Student: What surface does this nanobody cover on its target, an acyl carrier protein from Bradyrhizobium?

The target sequence is: MASTFEQVADILADHCSTPRAQIKPESHILDDLAIDSLDFLDSAYALDKHFGVRLPMERFANDDLWEVAKVSAAIDELLAAKGRAAN

The starting nanobody is: QVQLQESGGGLVQAGGSLRLSCAASGRTSSIDAVGWFRQAPGKEREFVAAIRLSDGYANYADSVKGRFTISRDNAKNTVYLQMNSLKPEDTAVYYCAAVAENERGLFLIYWGQGTQVTVSS

In silico complex, binder last:
């Protein structure tokens, strides 16, 4: 079963020229992956849709969720919360 | 600081058309891209379309390709969504979103208040 990080990295690789193999948990989405503003919006939506969550986009500026690992952890948190609400 | 105001929503029969507007104010020169999202009651937010303001390059969700067109008028700081061949399943509150750079060059997303689109069969 692919980890949340691996799934996030696969999705982000569709939106940048960085080879998938070079995407690491510590990769910075803007600085290391060079995702532009349109791709940022599109990738945020792709993550929301793939995981069935709503990423709190304001946390990217305030909580420094620019690392792939931190985005992955935020998604895991949202999935856990959604699982409790659905049950 | 960016503020967005949606307009143009309303009630329309299936097969009809509507044009939504997203007017931006505040630090509008910092806006790099604008997108439209929609949310029906009890459903998750869905991407509709986005446009890069510098060159007009646009992306669309598969469900709206060929029916919806996103465009921009940079002089008016306004982005439009032309919705043709509307279907009842297009019924939702439509939100525009702007991707802007803050003073440190980091991206922020600003959301509008939403405009209701209702498509009757």
């Amino acid at each position: 079963m692919a980890s949340t990080f691996e799934q996030v990295a696969d999705i982000l690789a569709d939106h940048c020229s960085t080879p998938r193999a070079q995407i690491k948990p510590e990769s910075h989405i803007l600085d290391d992956l060079a995702i532009d503003s349109l791709d940022f919006l599109d990738s945020a939506y792709a993550l929301d849709k793939h995981f069935g969550v709503r990423l709190p986009m304001e946390r990217f500026a305030n909580d420094d969720l620019w690392e792939v690992a931190k985005v992955s952890a935020a998604i895991d948190e949202l999935l856990a919360a959604k699982g409790r609400a659905a049950n | 600081q960016v503020q967005l105001q949606e307009s143009g929503g309303g009630l329309v029969q299936a097969g009809g058309s509507l044009r939504l507007s997203c007017a931006a104010s505040g630090r509008t020169s910092s806006i790099d891209a604008v997108g439209w999202f929609r949310q029906a009651p009890g459903k998750e937010r869905e991407f509709v379309a986005a446009i890069r303001l510098s060159d007009g390059y646009a992306n669309y969700a598969d469900s709206v390709k060929g029916r919806f067109t996103i465009s921009r008028d940079n002089a008016k700081n306004t982005v439009y969504l032309q919705m043709n061949s509307l279907k009842p399943e297009d019924t939702a509150v439509y939100y525009c979103a702007a991707v802007a750079e803050n003073e440190r060059g980091l991206f922020l997303i600003y959301w509008g208040q939403g405009t209701q689109v209702t498509v009757s069969s």

Tutor: It covers a largely helical patch where the target's hydrophobic L38, F40, L41 and Y45 lie among acidic residues such as D36. All structures and outcomes here are computational predictions, not measurements. Numbering runs sequentially along each chain, without an antibody scheme, and each variant is compared with the parent, the best design so far.

Student: With I51V, is binding tightened or loosened?

Tutor: Seemingly neither, in the prediction. This CDR2 residue only grazes the target's L38 as either isoleucine or valine, so the interface changes little. The parent stays.

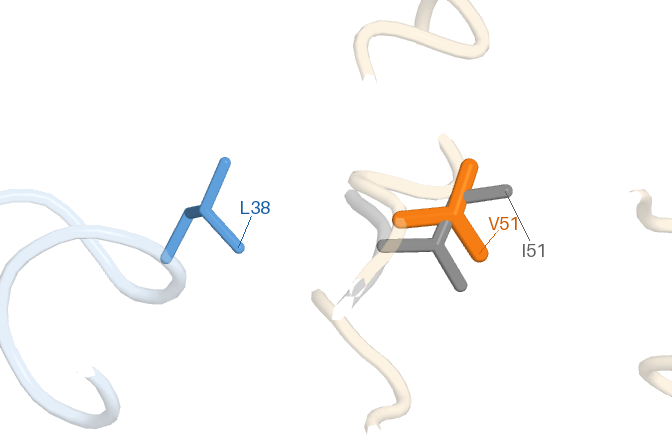
I51V beside target L38, with the old side chain gray, the new one orange and target residues blue. Throughout, dashed lines are the polar contacts of just the one model drawn; the discussion ignores those that don't recur across predictions.

Student: Does R52Q with L106Q cost us any binding?

Tutor: Yes, predicted binding falls. In the parent, R52 forms a salt bridge with target D36 and rests against L38, while L106 in CDR3 meets target W66. The variant has no reliable pose. Glutamine removes a charge at one site and a hydrophobic side chain at the other, and either could matter.

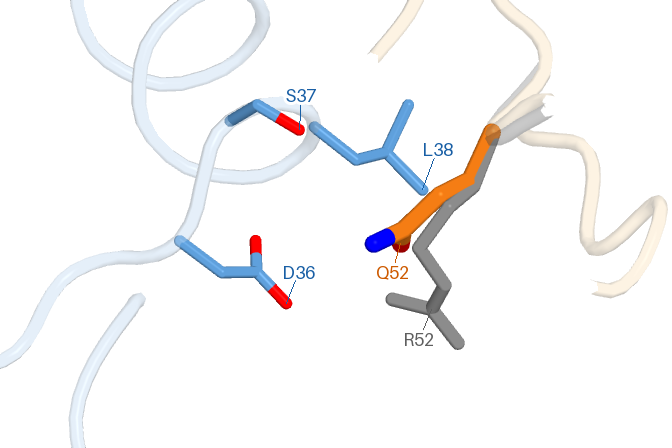
R52Q laid onto the parent's pose, near target D36, S37 and L38.

Student: Say we engineer in I51L and F107M. Gain, loss, or no real change?

Tutor: A predicted loss. The parent's F107, in CDR3, nestles against target L30, D36, S37 and F40. Flexible methionine may replace that ring poorly, but the new pose is uncertain and I51L could contribute.

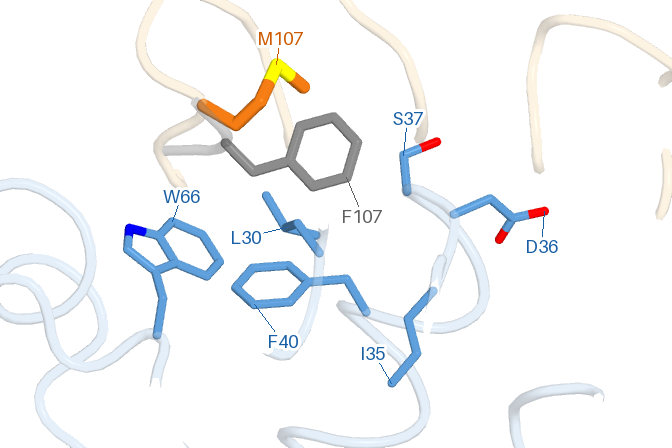
F107M laid onto the parent's pose, near target L30, D36, S37 and F40.

Student: Should A33H with G35V be considered a gain-of-binding variant?

Tutor: No, it is predicted to lose binding. In the parent's CDR1, A33 brushes target S37 and L38, and G35 brushes L41. Larger side chains may crowd that helix, though there is no dependable pose to confirm it.

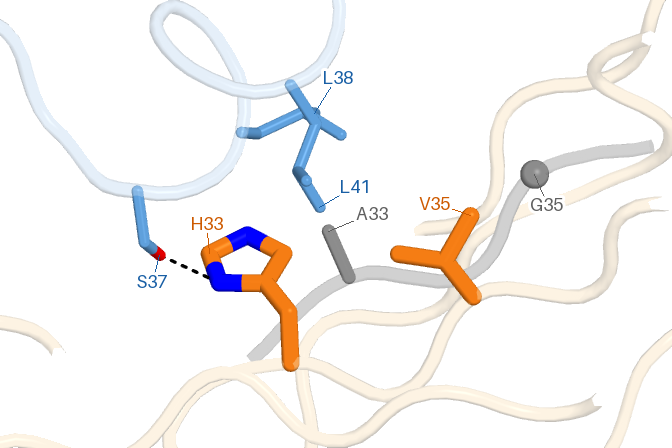
A33H and G35V with target S37, L38 and L41.

Student: Gain, loss or no change from D32G?

Tutor: A computed gain, so D32G joins the parent. In CDR1, D32 lies against target S37, which glycine hardly reaches. Elsewhere, binder A33 now meets target L38, binder N59 hydrogen-bonds to D42 and binder W111 meets M57, while binder F37 leaves Y45. Removing a carboxylate near an acidic surface may let the nanobody settle more comfortably.

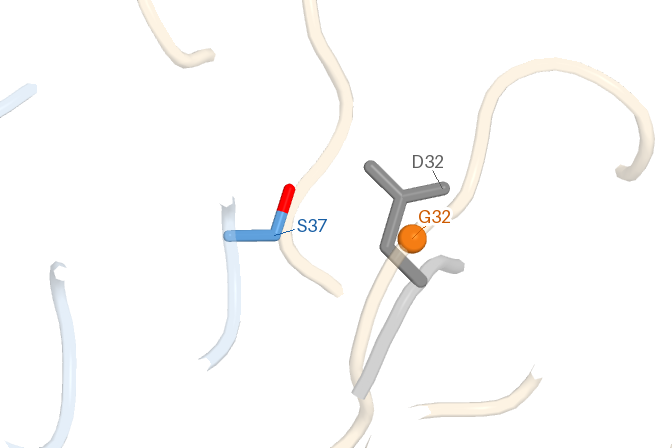
D32G beside target S37.

Student: What is the expected effect of A50L with L108Q?

Tutor: They are expected to diminish binding greatly. The parent's A50, in CDR2, skims target L38 and L41, and L108, in CDR3, skims N62. Leucine may be too large at position 50, but the variant cannot be placed reliably and neither mutation is isolated.

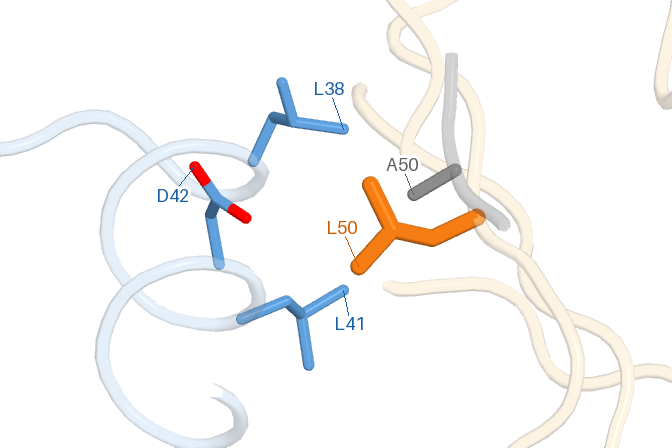
A50L with target L38, L41 and D42.

Student: With G32L and V34T, is binding tightened or loosened?

Tutor: Loosened, by the look of the model. Binder L32 restores contact with target S37, and T34 grazes L41 where valine has no steady contact. Binder F37 and I109 gain target Y45 and L41 respectively, while W111 loses M57. The result fits a preference for glycine at 32, although T34 may share the blame. Added contacts need not mean better binding.

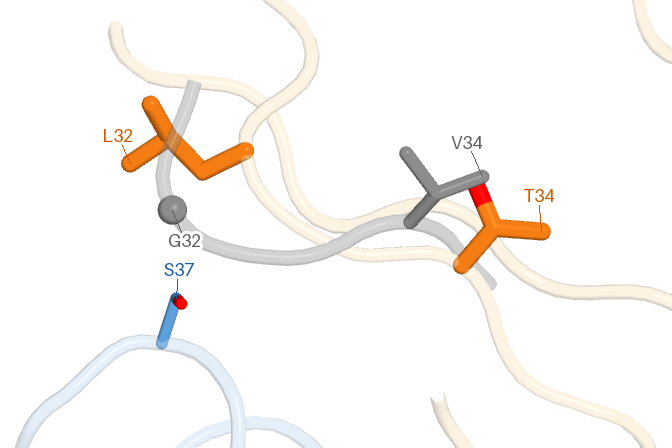
G32L and V34T with target S37.

Student: Does F107P cost us anything?

Tutor: Yes, modelled binding drops. The parent's ring touches target L30, D36, S37, F40 and W66. Proline cannot span that surface and constrains the backbone, so it probably sacrifices packing and may distort CDR3. Its pose is unresolved.

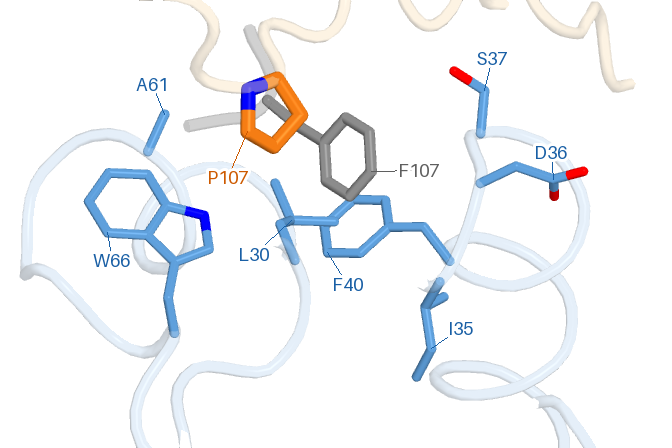
F107P with target L30, D36, S37, F40 and W66.

Student: Say we introduce V99Q and L108N. Gain, loss, or no real change?

Tutor: A large predicted loss. The parent's V99, in CDR3, sits against target S37 and L41, while L108 only brushes N62. Burying an amide without hydrogen-bond partners is costly, which may matter at 99, but with paired mutations and no trustworthy pose the cause stays open.

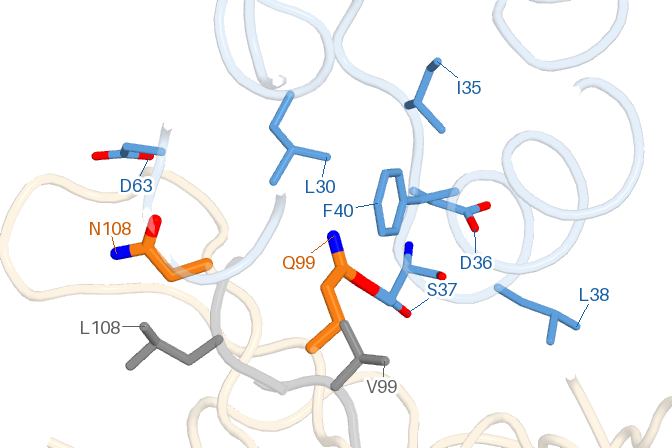
V99Q and L108N with target residues including S37, L38, F40 and D63.

Student: Should L106F count as a gain-of-binding variant?

Tutor: No, it is neutral in the prediction. Phenylalanine keeps leucine's contact with target W66 and adds D63, and binder W111 picks up target E58. These extra contacts bring no evident benefit, so the parent keeps leucine.

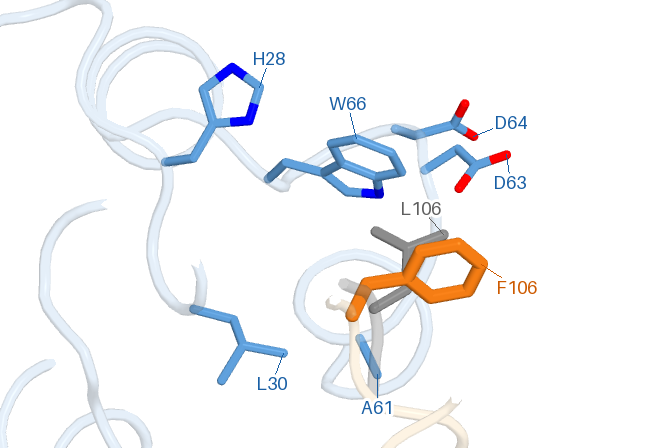
L106F with target residues including D63 and W66.

Student: Gain, loss or no change from I51V with Y57S?

Tutor: A predicted gain, and both carry forward. In CDR2, Y57 leans on target L38, whereas serine only grazes it, as position 51 does before and after. Binder R52 gains a salt bridge to target D39. Since I51V alone is neutral in the starting design, Y57S is the likelier cause, perhaps by giving R52 room.

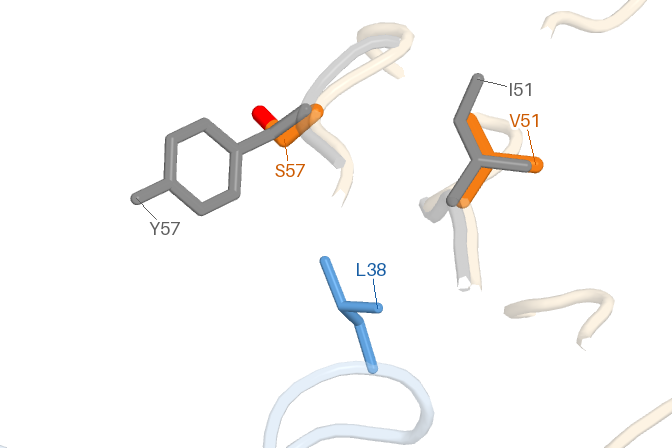
Y57S and I51V beside target L38.

Student: In short, what should we expect from E101R with N102T?

Tutor: Essentially no effect on binding is expected. In CDR3, E101 rests on target L30, while arginine just skims L30 and I35. Position 102 has no steady contact either way. Arginine finds no salt bridge, which may be why the charge reversal earns nothing on this acidic target. Neither mutation is kept.

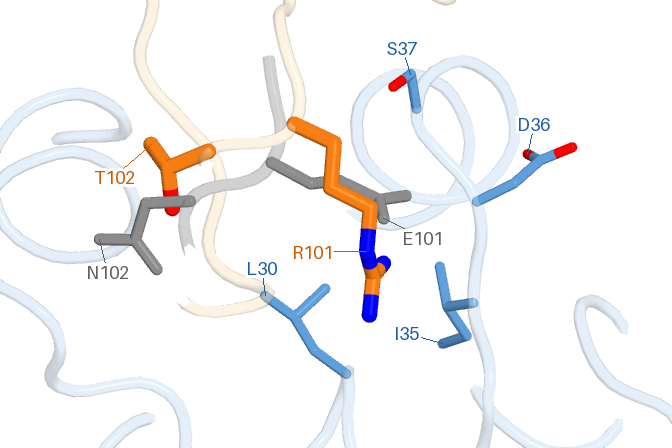
E101R and N102T with target L30, I35, D36 and S37.

Student: Does V99W tighten or loosen binding?

Tutor: It loosens it sharply, according to the prediction. The parent's compact valine fits against target S37 and L41, and tryptophan yields no convincing pose. The likely reason is too little room for its indole ring.

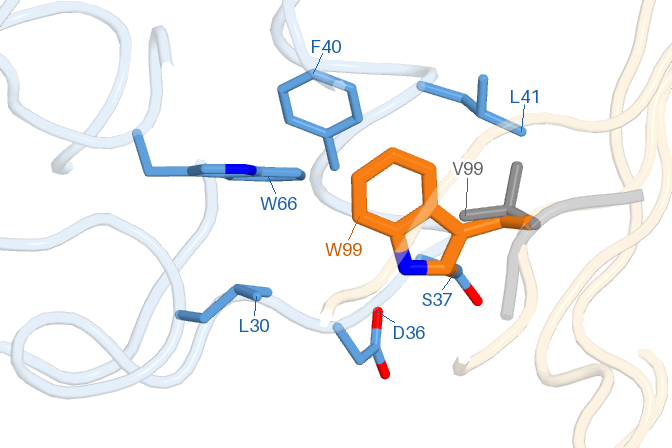
V99W with target residues including S37, F40 and L41.

Student: Does F107W with L108F cost us any binding?

Tutor: No, predicted binding improves greatly, and both enter the parent. Binder F107 contacts target L30, D36, S37 and F40. W107 keeps L30 but shifts toward H28 and W66, with a hydrogen bond to D31 and a backbone hydrogen bond to W66. Binder F108 presses against target A61 and N62, which leucine only brushes.

Nearby, binder I109 trades target M57 for F60 and W66, and binder L106 loses W66. Tryptophan offers a broad ring plus a hydrogen-bond donor, which plausibly suits these partly polar loops, but the credit belongs to the pair.

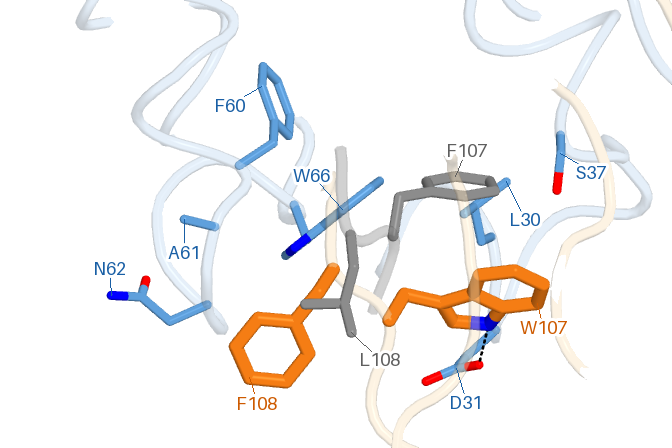
F107W and L108F with target L30, D31, A61, N62 and W66.

Student: Say we add S57G and G105L. Gain, loss, or no real change?

Tutor: A computed loss. Binder position 57 still grazes target L38, and position 105 in CDR3 has no steady contact before or after, so the contacts do not explain it. Altered loop flexibility is one possibility.

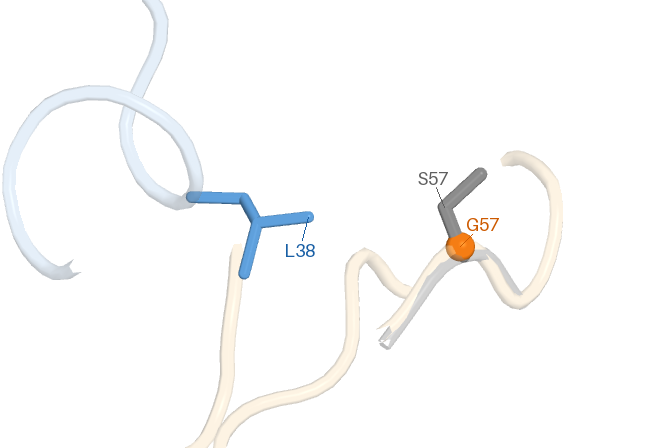
S57G beside target L38.

Student: Is S57V with F108Y a gain-of-binding variant?

Tutor: No, predicted binding is about the same, so the parent stands. V57 meets target L38 more fully than serine does, but binder R52 loses its bridge to D39. Y108 keeps target A61 and loses N62. These changes may offset each other.

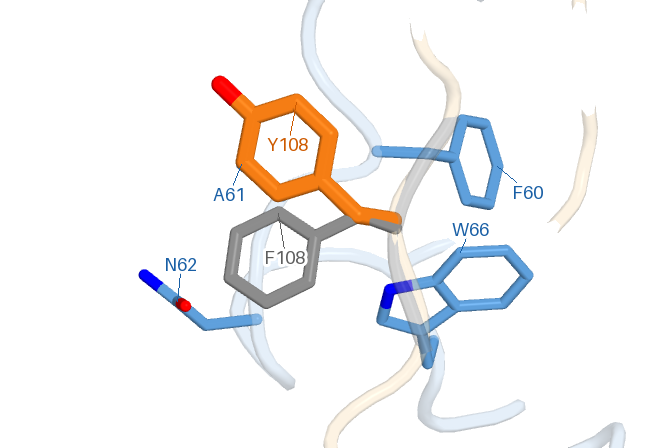
F108Y with target F60, A61, N62 and W66.

Student: Which design is best overall?

Tutor: The one carrying D32G, I51V, Y57S, F107W and L108F. It is predicted to bind far better than the start, with moderate confidence in its modelled interface.

Its sequence is: QVQLQESGGGLVQAGGSLRLSCAASGRTSSIGAVGWFRQAPGKEREFVAAVRLSDGSANYADSVKGRFTISRDNAKNTVYLQMNSLKPEDTAVYYCAAVAENERGLWFIYWGQGTQVTVSS

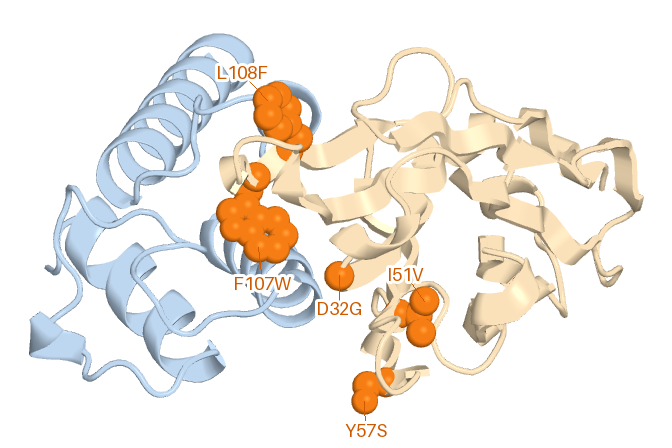
The whole final complex, with the target pale blue, the binder pale orange and side chains that differ from the start as orange spheres.

Student: So what does this target want from a binder?

Tutor: The predictions favor aromatics at binder positions 107 and 108: tryptophan against target H28, L30, D31 and W66, paired with phenylalanine against A61 and N62. Binder I109 and W111 extend that packing over target F60 and M57. They also favor a compact hydrophobic residue at 99, facing target S37 and L41, and arginine at 52, bridging target D36 and D39. In the framework, F47 covers target Y45, while E46 and D62 pair with target R54 and K49.

Around these, the predictions favor small binder residues: glycine at 32, serine at 57, and the original A33, G35 and A50, though the evidence for all but position 32 comes from paired mutations. They argue against tryptophan at 99 and proline at 107 and, less certainly, against replacing R52 or the hydrophobic CDR3 residues with polar amides.